Mutating a minibinder against an archaeal adenylate kinase

The target is a putative adenylate kinase from Archaea, possibly just one domain of it. Its site spans a helical surface, a neighbouring loop rich in acidic residues, and an exposed strand.

Target sequence: MPERQIIAVTGTPGVGKSSFARELAKKLNAKLLDLNEVIEESKIYSSDENGTKVTATEDLREEFKQVISGESQDIVVDGLLSHLLAPNQVTHVVVLRTNPEVLRERLSSREYHNEKLEDNLEAEALGVILSEAIGIHGVEKIYEIDTTDKPTSESVKLFEKALKDELPLEPGDIDWLEEFF

The 68-residue starting binder had two main helices and a tail containing a short strand: MSEERKEVYERSRIFREFLREYKKGSENNSEEFKEVFEEYLEALREYFGGKYPVNIDRDGNKVEFDDI

Folding the sequences together gives this model.
């Protein structure tokens, strides 16, 4: 009996997490969980002195455990924080990457503070999400996909090939550092 | 360029080089890989000073939730 797949889809804001996760869940006939909605509905956050909502990792992991209690279906977890789930809670971590100048274009039409925009672009260039994912899950659970100039369906097909061991998608090949930083 | 910016650039570049070599059959958990990775993580913390996206302490107890 194959083990249930629990696939975290993460990446810097603007990389296309939700579109990817939604299409992947359809293809796999999996349950789609929006992790930001879980956090909001369960009120598992506090506010810091600047009004920023902050979620403790232990609270996130415990709430995820409760939300999927009794579920036997494959699960696609969509969210910026999805790679922070515990190693024993996920089977695959998909880190979507996008060229920071393309991200700038995508995000500039949103109501973003300029400082937050630049922080996100630098975080993408510096590989912050990837580094956090590696630290928690190890390199072998990580699948890196470049979404720059690529439709969502193409990105999902790449990951489907990786699930069949037809394409490695190993981290390390997507590097914006010299170009942007 | 600030000292923190130079350091985070160099540590990121070094880590990426190790990651590429790691993919060529090296052990994921080699002691050297761990040291390079930890230096890179520390440089990220110093550069961002606790601002998003590295608002997570080393124990992973706080994360910024508000994206987009």
């Amino acid at each position: 009996m194959p083990e249930r797949q629990i696939i975290a889809v993460t990446g810097t804001p603007g990389v296309g997490k939700s579109s990817f996760a939604r299409e992947l869940a359809k293809k796999l006939n999996a349950k789609l969980l929006d992790l930001n909605e879980v956090i909001e509905e369960s009120k598992i956050y506090s506010s810091d002195e600047n009004g920023t909502k902050v979620t403790a990792t232990e609270d996130l992991r415990e709430e995820f455990k409760q939300v999927i209690s009794g579920e036997s279906q494959d699960i696609v977890v969509d969210g910026l924080l999805s790679h922070l789930l515990a190693p024993n809670q996920v089977t695959h971590v998909v880190v979507l990457r996008t060229n920071p100048e393309v991200l700038r274009e995508r995000l500039s039409s949103r109501e973003y503070h300029n400082e937050k925009l630049e922080d996100n672009l630098e975080a993408e260039a510096l590989g912050v999400i990837l580094s956090e994912a590696i630290g928690i899950h190890g390199v072998e659970k990580i699948y890196e996909i470049d979404t720059t100039d690529k439709p969502t369906s193409e990105s999902v097909k790449l990951f489907e090939k990786a699930l069949k061991d037809e394409l490695p998608l190993e981290p390390g090949d997507i590097d914006w550092l010299e170009e942007f930083f | 360029m600030s000292e923190e910016r130079k350091e985070v650039y160099e540590r990121s570049r070094i880590f990426r080089e190790f990651l590429r070599e790691y993919k060529k059959g090296s052990e994921n958990n080699s002691e050297e890989f761990k040291e390079v990775f930890e230096e890179y993580l520390e440089a990220l913390r110093e550069y961002f000073g606790g601002k998003y996206p590295v608002n997570i302490d080393r124990d992973g107890n706080k994360v910024e939730f508000d994206d987009i």

All structures and binding outcomes here were computed, not measured. Each mutant was made from the baseline, meaning the best binder so far.

Leu19→Phe and Phe37→Lys changed two binder helix residues that both touched target Ile134. With these mutations, predicted binding was severely compromised. No reliable pose emerged, so any reason is a guess: the ring may have crowded the site, or the lysine buried a charge.

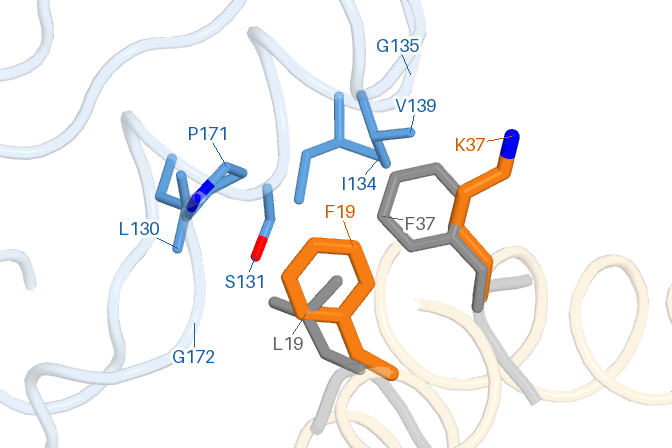
Leu19→Phe and Phe37→Lys near target Ile134 and Val139, with old side chains gray, new ones orange and target residues blue. Each close-up shows one of several predicted models, with close polar atoms joined by dashes; the description keeps to bonds found in a majority of the models.

Lys23→Tyr, in the first helix, and Asn61→Leu, in the tail, replaced residues that grazed target Glu170 and Thr55 to Thr57, respectively. Predicted binding stayed put. The tyrosine lay against target Glu170 and Pro171 and hydrogen-bonded to the Val139 backbone, but binder Arg20 lost its salt bridge to target Asp175, perhaps offsetting that.

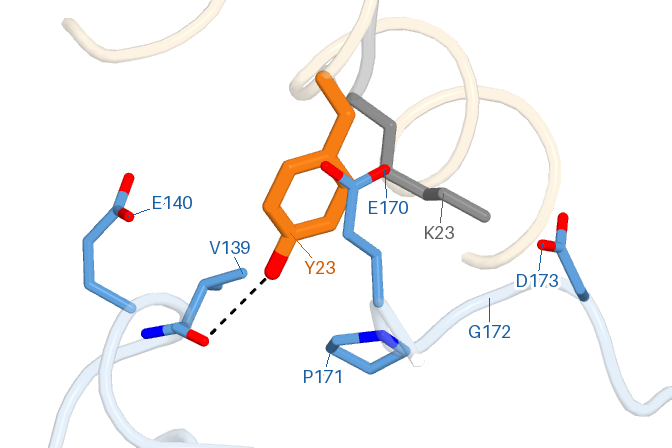
Lys23→Tyr near target Val139, Glu170 and Pro171.

Lys23→Arg came with Asn28→Gly, at a second-helix position touching target Glu140. The complex was expected to form about as readily as before. The arginine made salt bridges to target Glu170 and Asp173, while the glycine lost contact and binder Arg20 again gave up its bridge. Gains and losses may have cancelled.

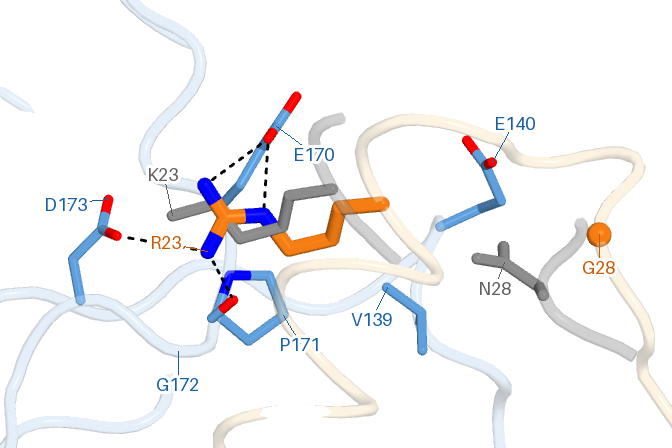
Lys23→Arg and Asn28→Gly near target Glu140, Glu170 and Asp173.

Tyr9→Ile and Phe65→Ile removed a first-helix ring from target Leu177 and Phe181, and a tail ring from target Ile39, Glu40 and Lys53. In silico, this looked like a wash. Binder Ile9 kept Phe181 and Ile65 moved onto target Thr55 and Leu84, so substitute packing apparently sufficed.

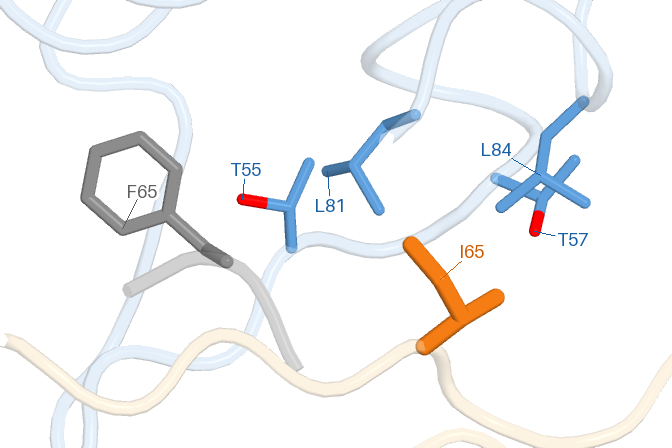
Phe65→Ile near target Thr55 and Leu84, with the old binder laid onto the new pose.

Gly60→Gln and Asn61→Pro altered adjacent loop residues that had little contact with the target. Carrying both, the binder was predicted to be much like the baseline. The glutamine reached target Asn36 and Leu80, and the proline Ile39, but the contacts did not explain why this brought no benefit.

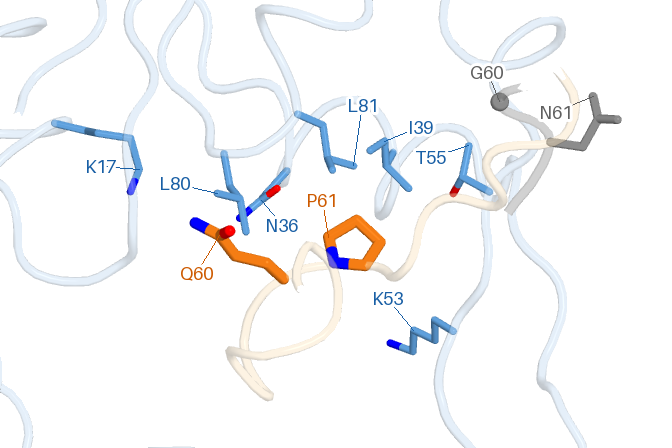
Gly60→Gln and Asn61→Pro near target Asn36, Ile39 and Leu80, with the old binder laid onto the new pose.

Arg5→Lys changed a first-helix residue salt-bridged to target Glu122, and Asn61→Lys revisited the loop. Modelled binding was essentially untouched. Binder Lys5 lost the bridge but kept touching target Phe181, and Lys61 made a backbone hydrogen bond with target Thr57. The bridge seemed dispensable here.

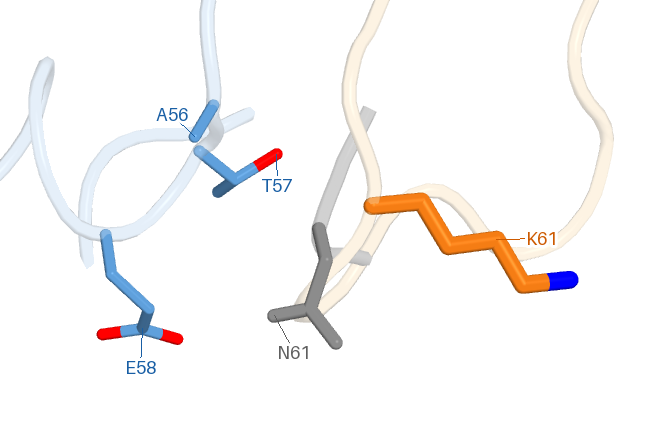
Asn61→Lys near target Ala56, Thr57 and Glu58.

Ser12→Tyr and Lys23→Arg changed first-helix residues that touched target Leu177 and brushed Glu170, respectively. Predicted binding went up, and this became the baseline. In a shifted pose, the tyrosine covered target Leu126 and Leu177 and hydrogen-bonded to the Ile174 backbone, while the arginine bridged Glu170 and Asp173. A ring with a polar tip plausibly suited two leucines beside exposed backbone. Arg23 had appeared in a neutral pair, which pointed toward Tyr12, though neither was tested alone.

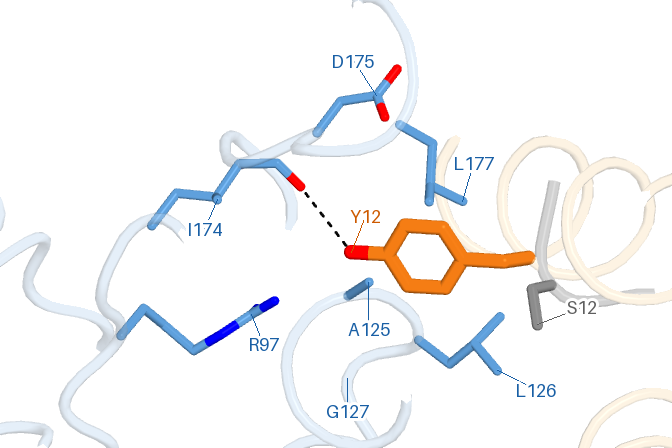
Ser12→Tyr near target Leu126, Ile174 and Leu177.

Phe65→Trp and Ile68→Phe enlarged two tail residues, the first now touching only target Leu81 and the second lacking a steady partner. The complex was predicted to form about as readily. The tryptophan spread across target Ile39, Tyr45 and Lys53 and hydrogen-bonded to Asn36, which the phenylalanine also touched. Extra tail contact was apparently not enough.

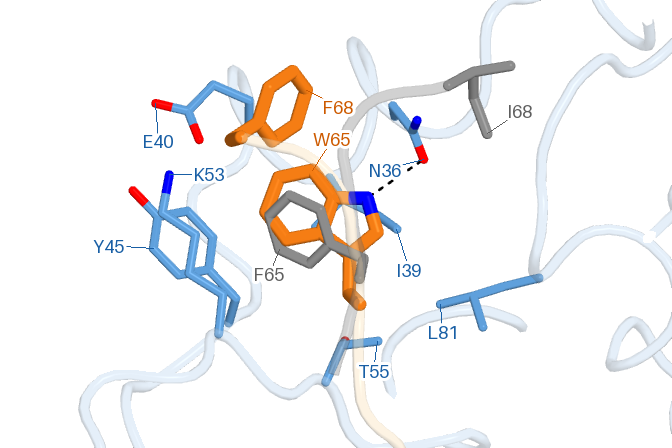
Phe65→Trp and Ile68→Phe near target Asn36, Ile39, Tyr45 and Lys53.

Arg13→Asn replaced a first-helix residue bridging target Asp175 and touching Leu177 and Phe181, while Ile56→Val trimmed a loop residue grazing target Leu80. Computationally, it was another wash. The pose shifted and both new residues made only glancing contact, suggesting that neither original side chain was essential.

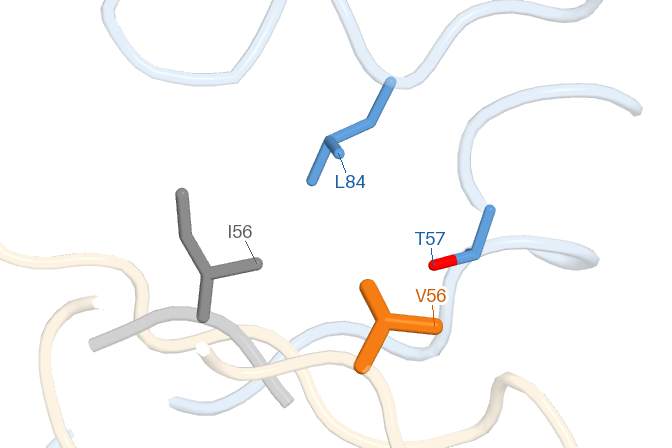
Ile56→Val near target Thr57 and Leu84, with the old binder laid onto the new pose.

Arg5→Gln altered the partner of target Glu122, and Phe33→Leu a second-helix residue resting on target Val139. This mutant was predicted to bind far more weakly than the baseline. The pose moved: the glutamine hydrogen-bonded to Glu122, the leucine lost contact, and binder Leu19 left target Ile134. Since losing the Arg5 bridge had been tolerated, disturbed hydrophobic packing seemed the likelier cause, though unproven.

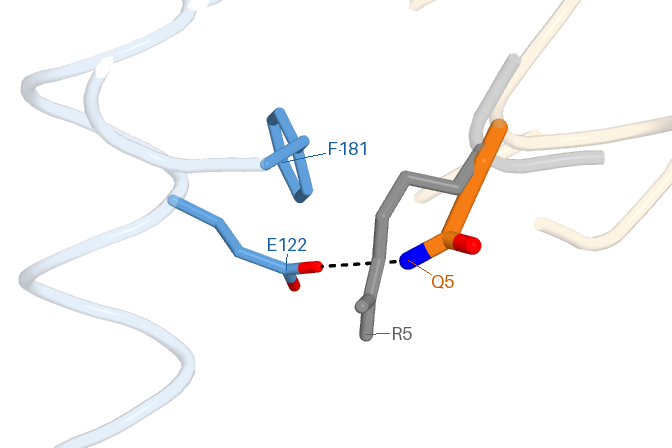
Arg5→Gln near target Glu122 and Phe181.

Glu64→Pro replaced a strand residue touching target Thr52 and lying near Asp48, while Phe65→Ile replaced the ring on target Leu81. Predicted binding improved, and both mutations joined the baseline. The pose shifted, with proline making light contact and isoleucine settling against target Ile39, Lys53, Val54, Thr55 and Leu81, its backbone bonded to Lys53. Binder Lys51 also gained a bridge to target Asp119. Ile65 had been in a neutral pair earlier, so proline may have helped seat it by removing charge repulsion or stiffening the tail.

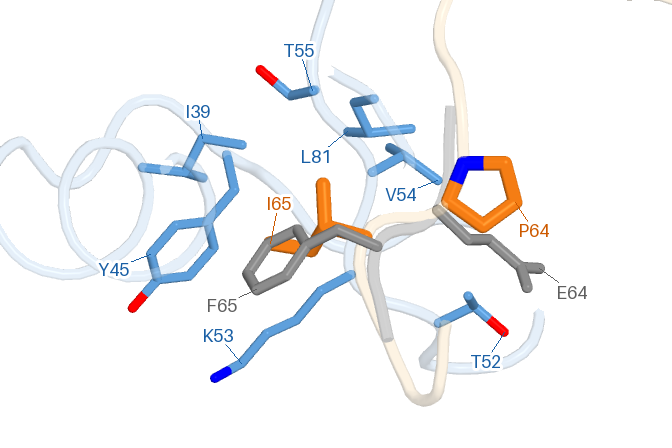
Glu64→Pro and Phe65→Ile near target Ile39, Thr52 to Thr55, and Leu81.

Tyr12→Asp changed the ring covering target Leu126 and Leu177, and Arg20→Tyr a first-helix residue bridging target Asp173. Predicted binding went down sharply. The aspartate still touched both leucines but lost the bond to target Ile174 and sat near Asp175, while the new tyrosine found no steady partner. Adding negative charge and removing positive charge probably suited this acidic loop poorly.

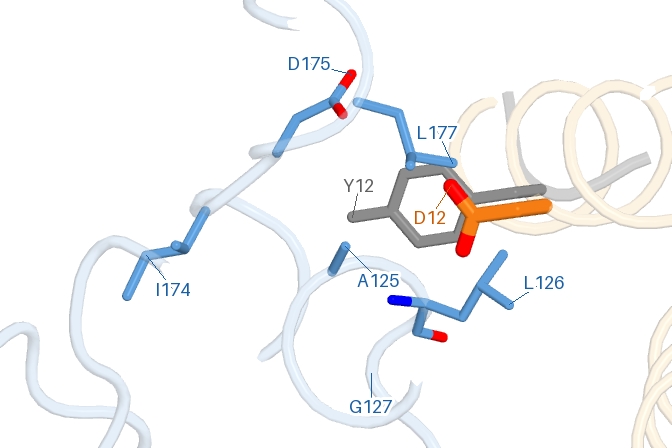
Tyr12→Asp near target Leu126, Asp175 and Leu177.

Phe37→Tyr added a hydroxyl to the ring on target Ser131, Ile134 and Gly135, alongside Asn61→Lys at a position backbone-bonded to target Thr57. The complex was expected to form less readily. The lysine kept that bond, and the tyrosine hydrogen-bonded to the Ser131 and Gly135 backbones but left Ile134. With Lys61 tolerated earlier, the likelier problem was trading nonpolar packing for polar contacts.

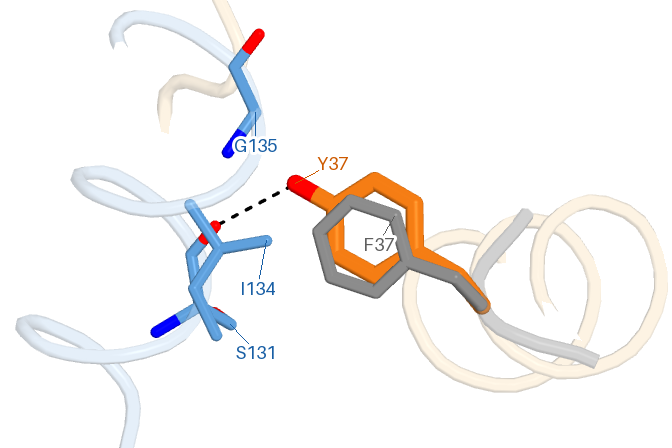
Phe37→Tyr near target Ser131, Ile134 and Gly135.

Arg5→His and Tyr12→His replaced the partners of target Glu122 and of Leu126, Ile174 and Leu177, respectively. In silico, this looked like a downgrade. Binder His5 only brushed Glu122, and His12 kept the leucines without bonding to Ile174, perhaps being too short. Binder Leu19 also slipped off target Ile134 and Val139, and either mutation could have contributed.

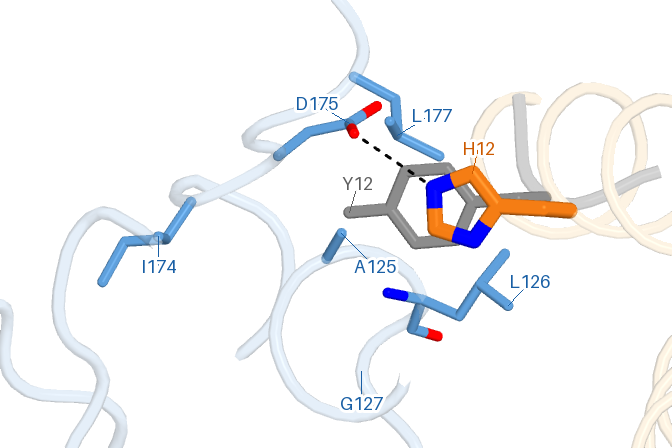
Tyr12→His near target Leu126, Ile174 and Leu177.

Arg16→Leu replaced a first-helix residue bridging target Asp175, and Tyr47→Leu a second-helix residue hydrogen-bonded to target Glu122. Carrying these, the binder was predicted to be about level with the baseline. Its Leu16 still lay against target Gly172 and Asp175, while Leu47 made only faint contact, so those polar bonds appeared expendable.

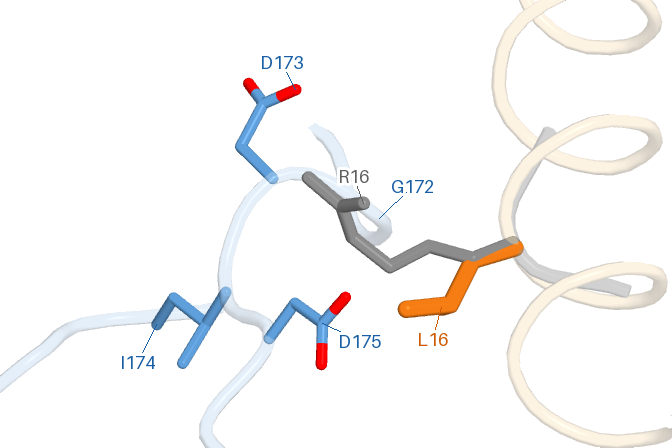
Arg16→Leu near target Gly172 and Asp175.

The best design carried Ser12→Tyr, Lys23→Arg, Glu64→Pro and Phe65→Ile, and its predicted binding was far better than that of the starting binder, with a confidently modelled interface.

Final sequence: MSEERKEVYERYRIFREFLREYRKGSENNSEEFKEVFEEYLEALREYFGGKYPVNIDRDGNKVPIDDI

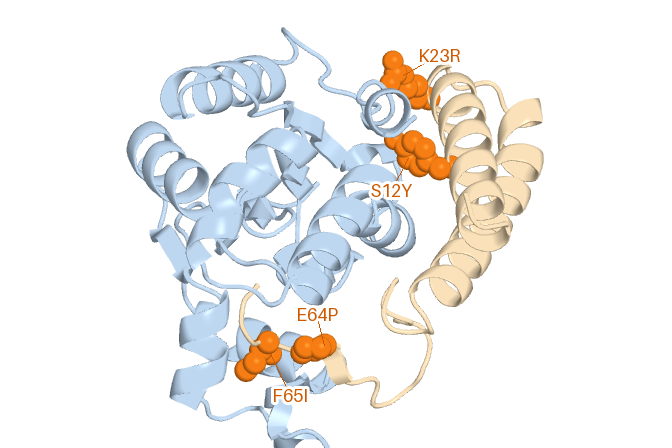
The final complex, with the target pale blue, the binder pale orange and side chains that differ from the start as orange spheres.

Overall, the predictions favored keeping binder Leu19, Phe33 and Phe37 as a nonpolar cluster against target Ile134 and Val139. Every weaker mutant either changed that cluster or loosened its packing. They also favored tyrosine at binder position 12, reaching across target Leu126 and Leu177 to the Ile174 backbone, and arginines at 20 and 23 facing the acidic loop. In the tail, they favored Pro64 with Ile65, keeping backbone pairing with the target strand.

The changes to avoid were polar groups at binder position 37, shorter polar or acidic residues at 12, and probably resizing 19 or 33. Binder positions 13, 16, 47 and 61 were more forgiving, and larger rings in the tail brought no predicted gain. Because every mutation came paired with another, these single-position preferences remain inferences.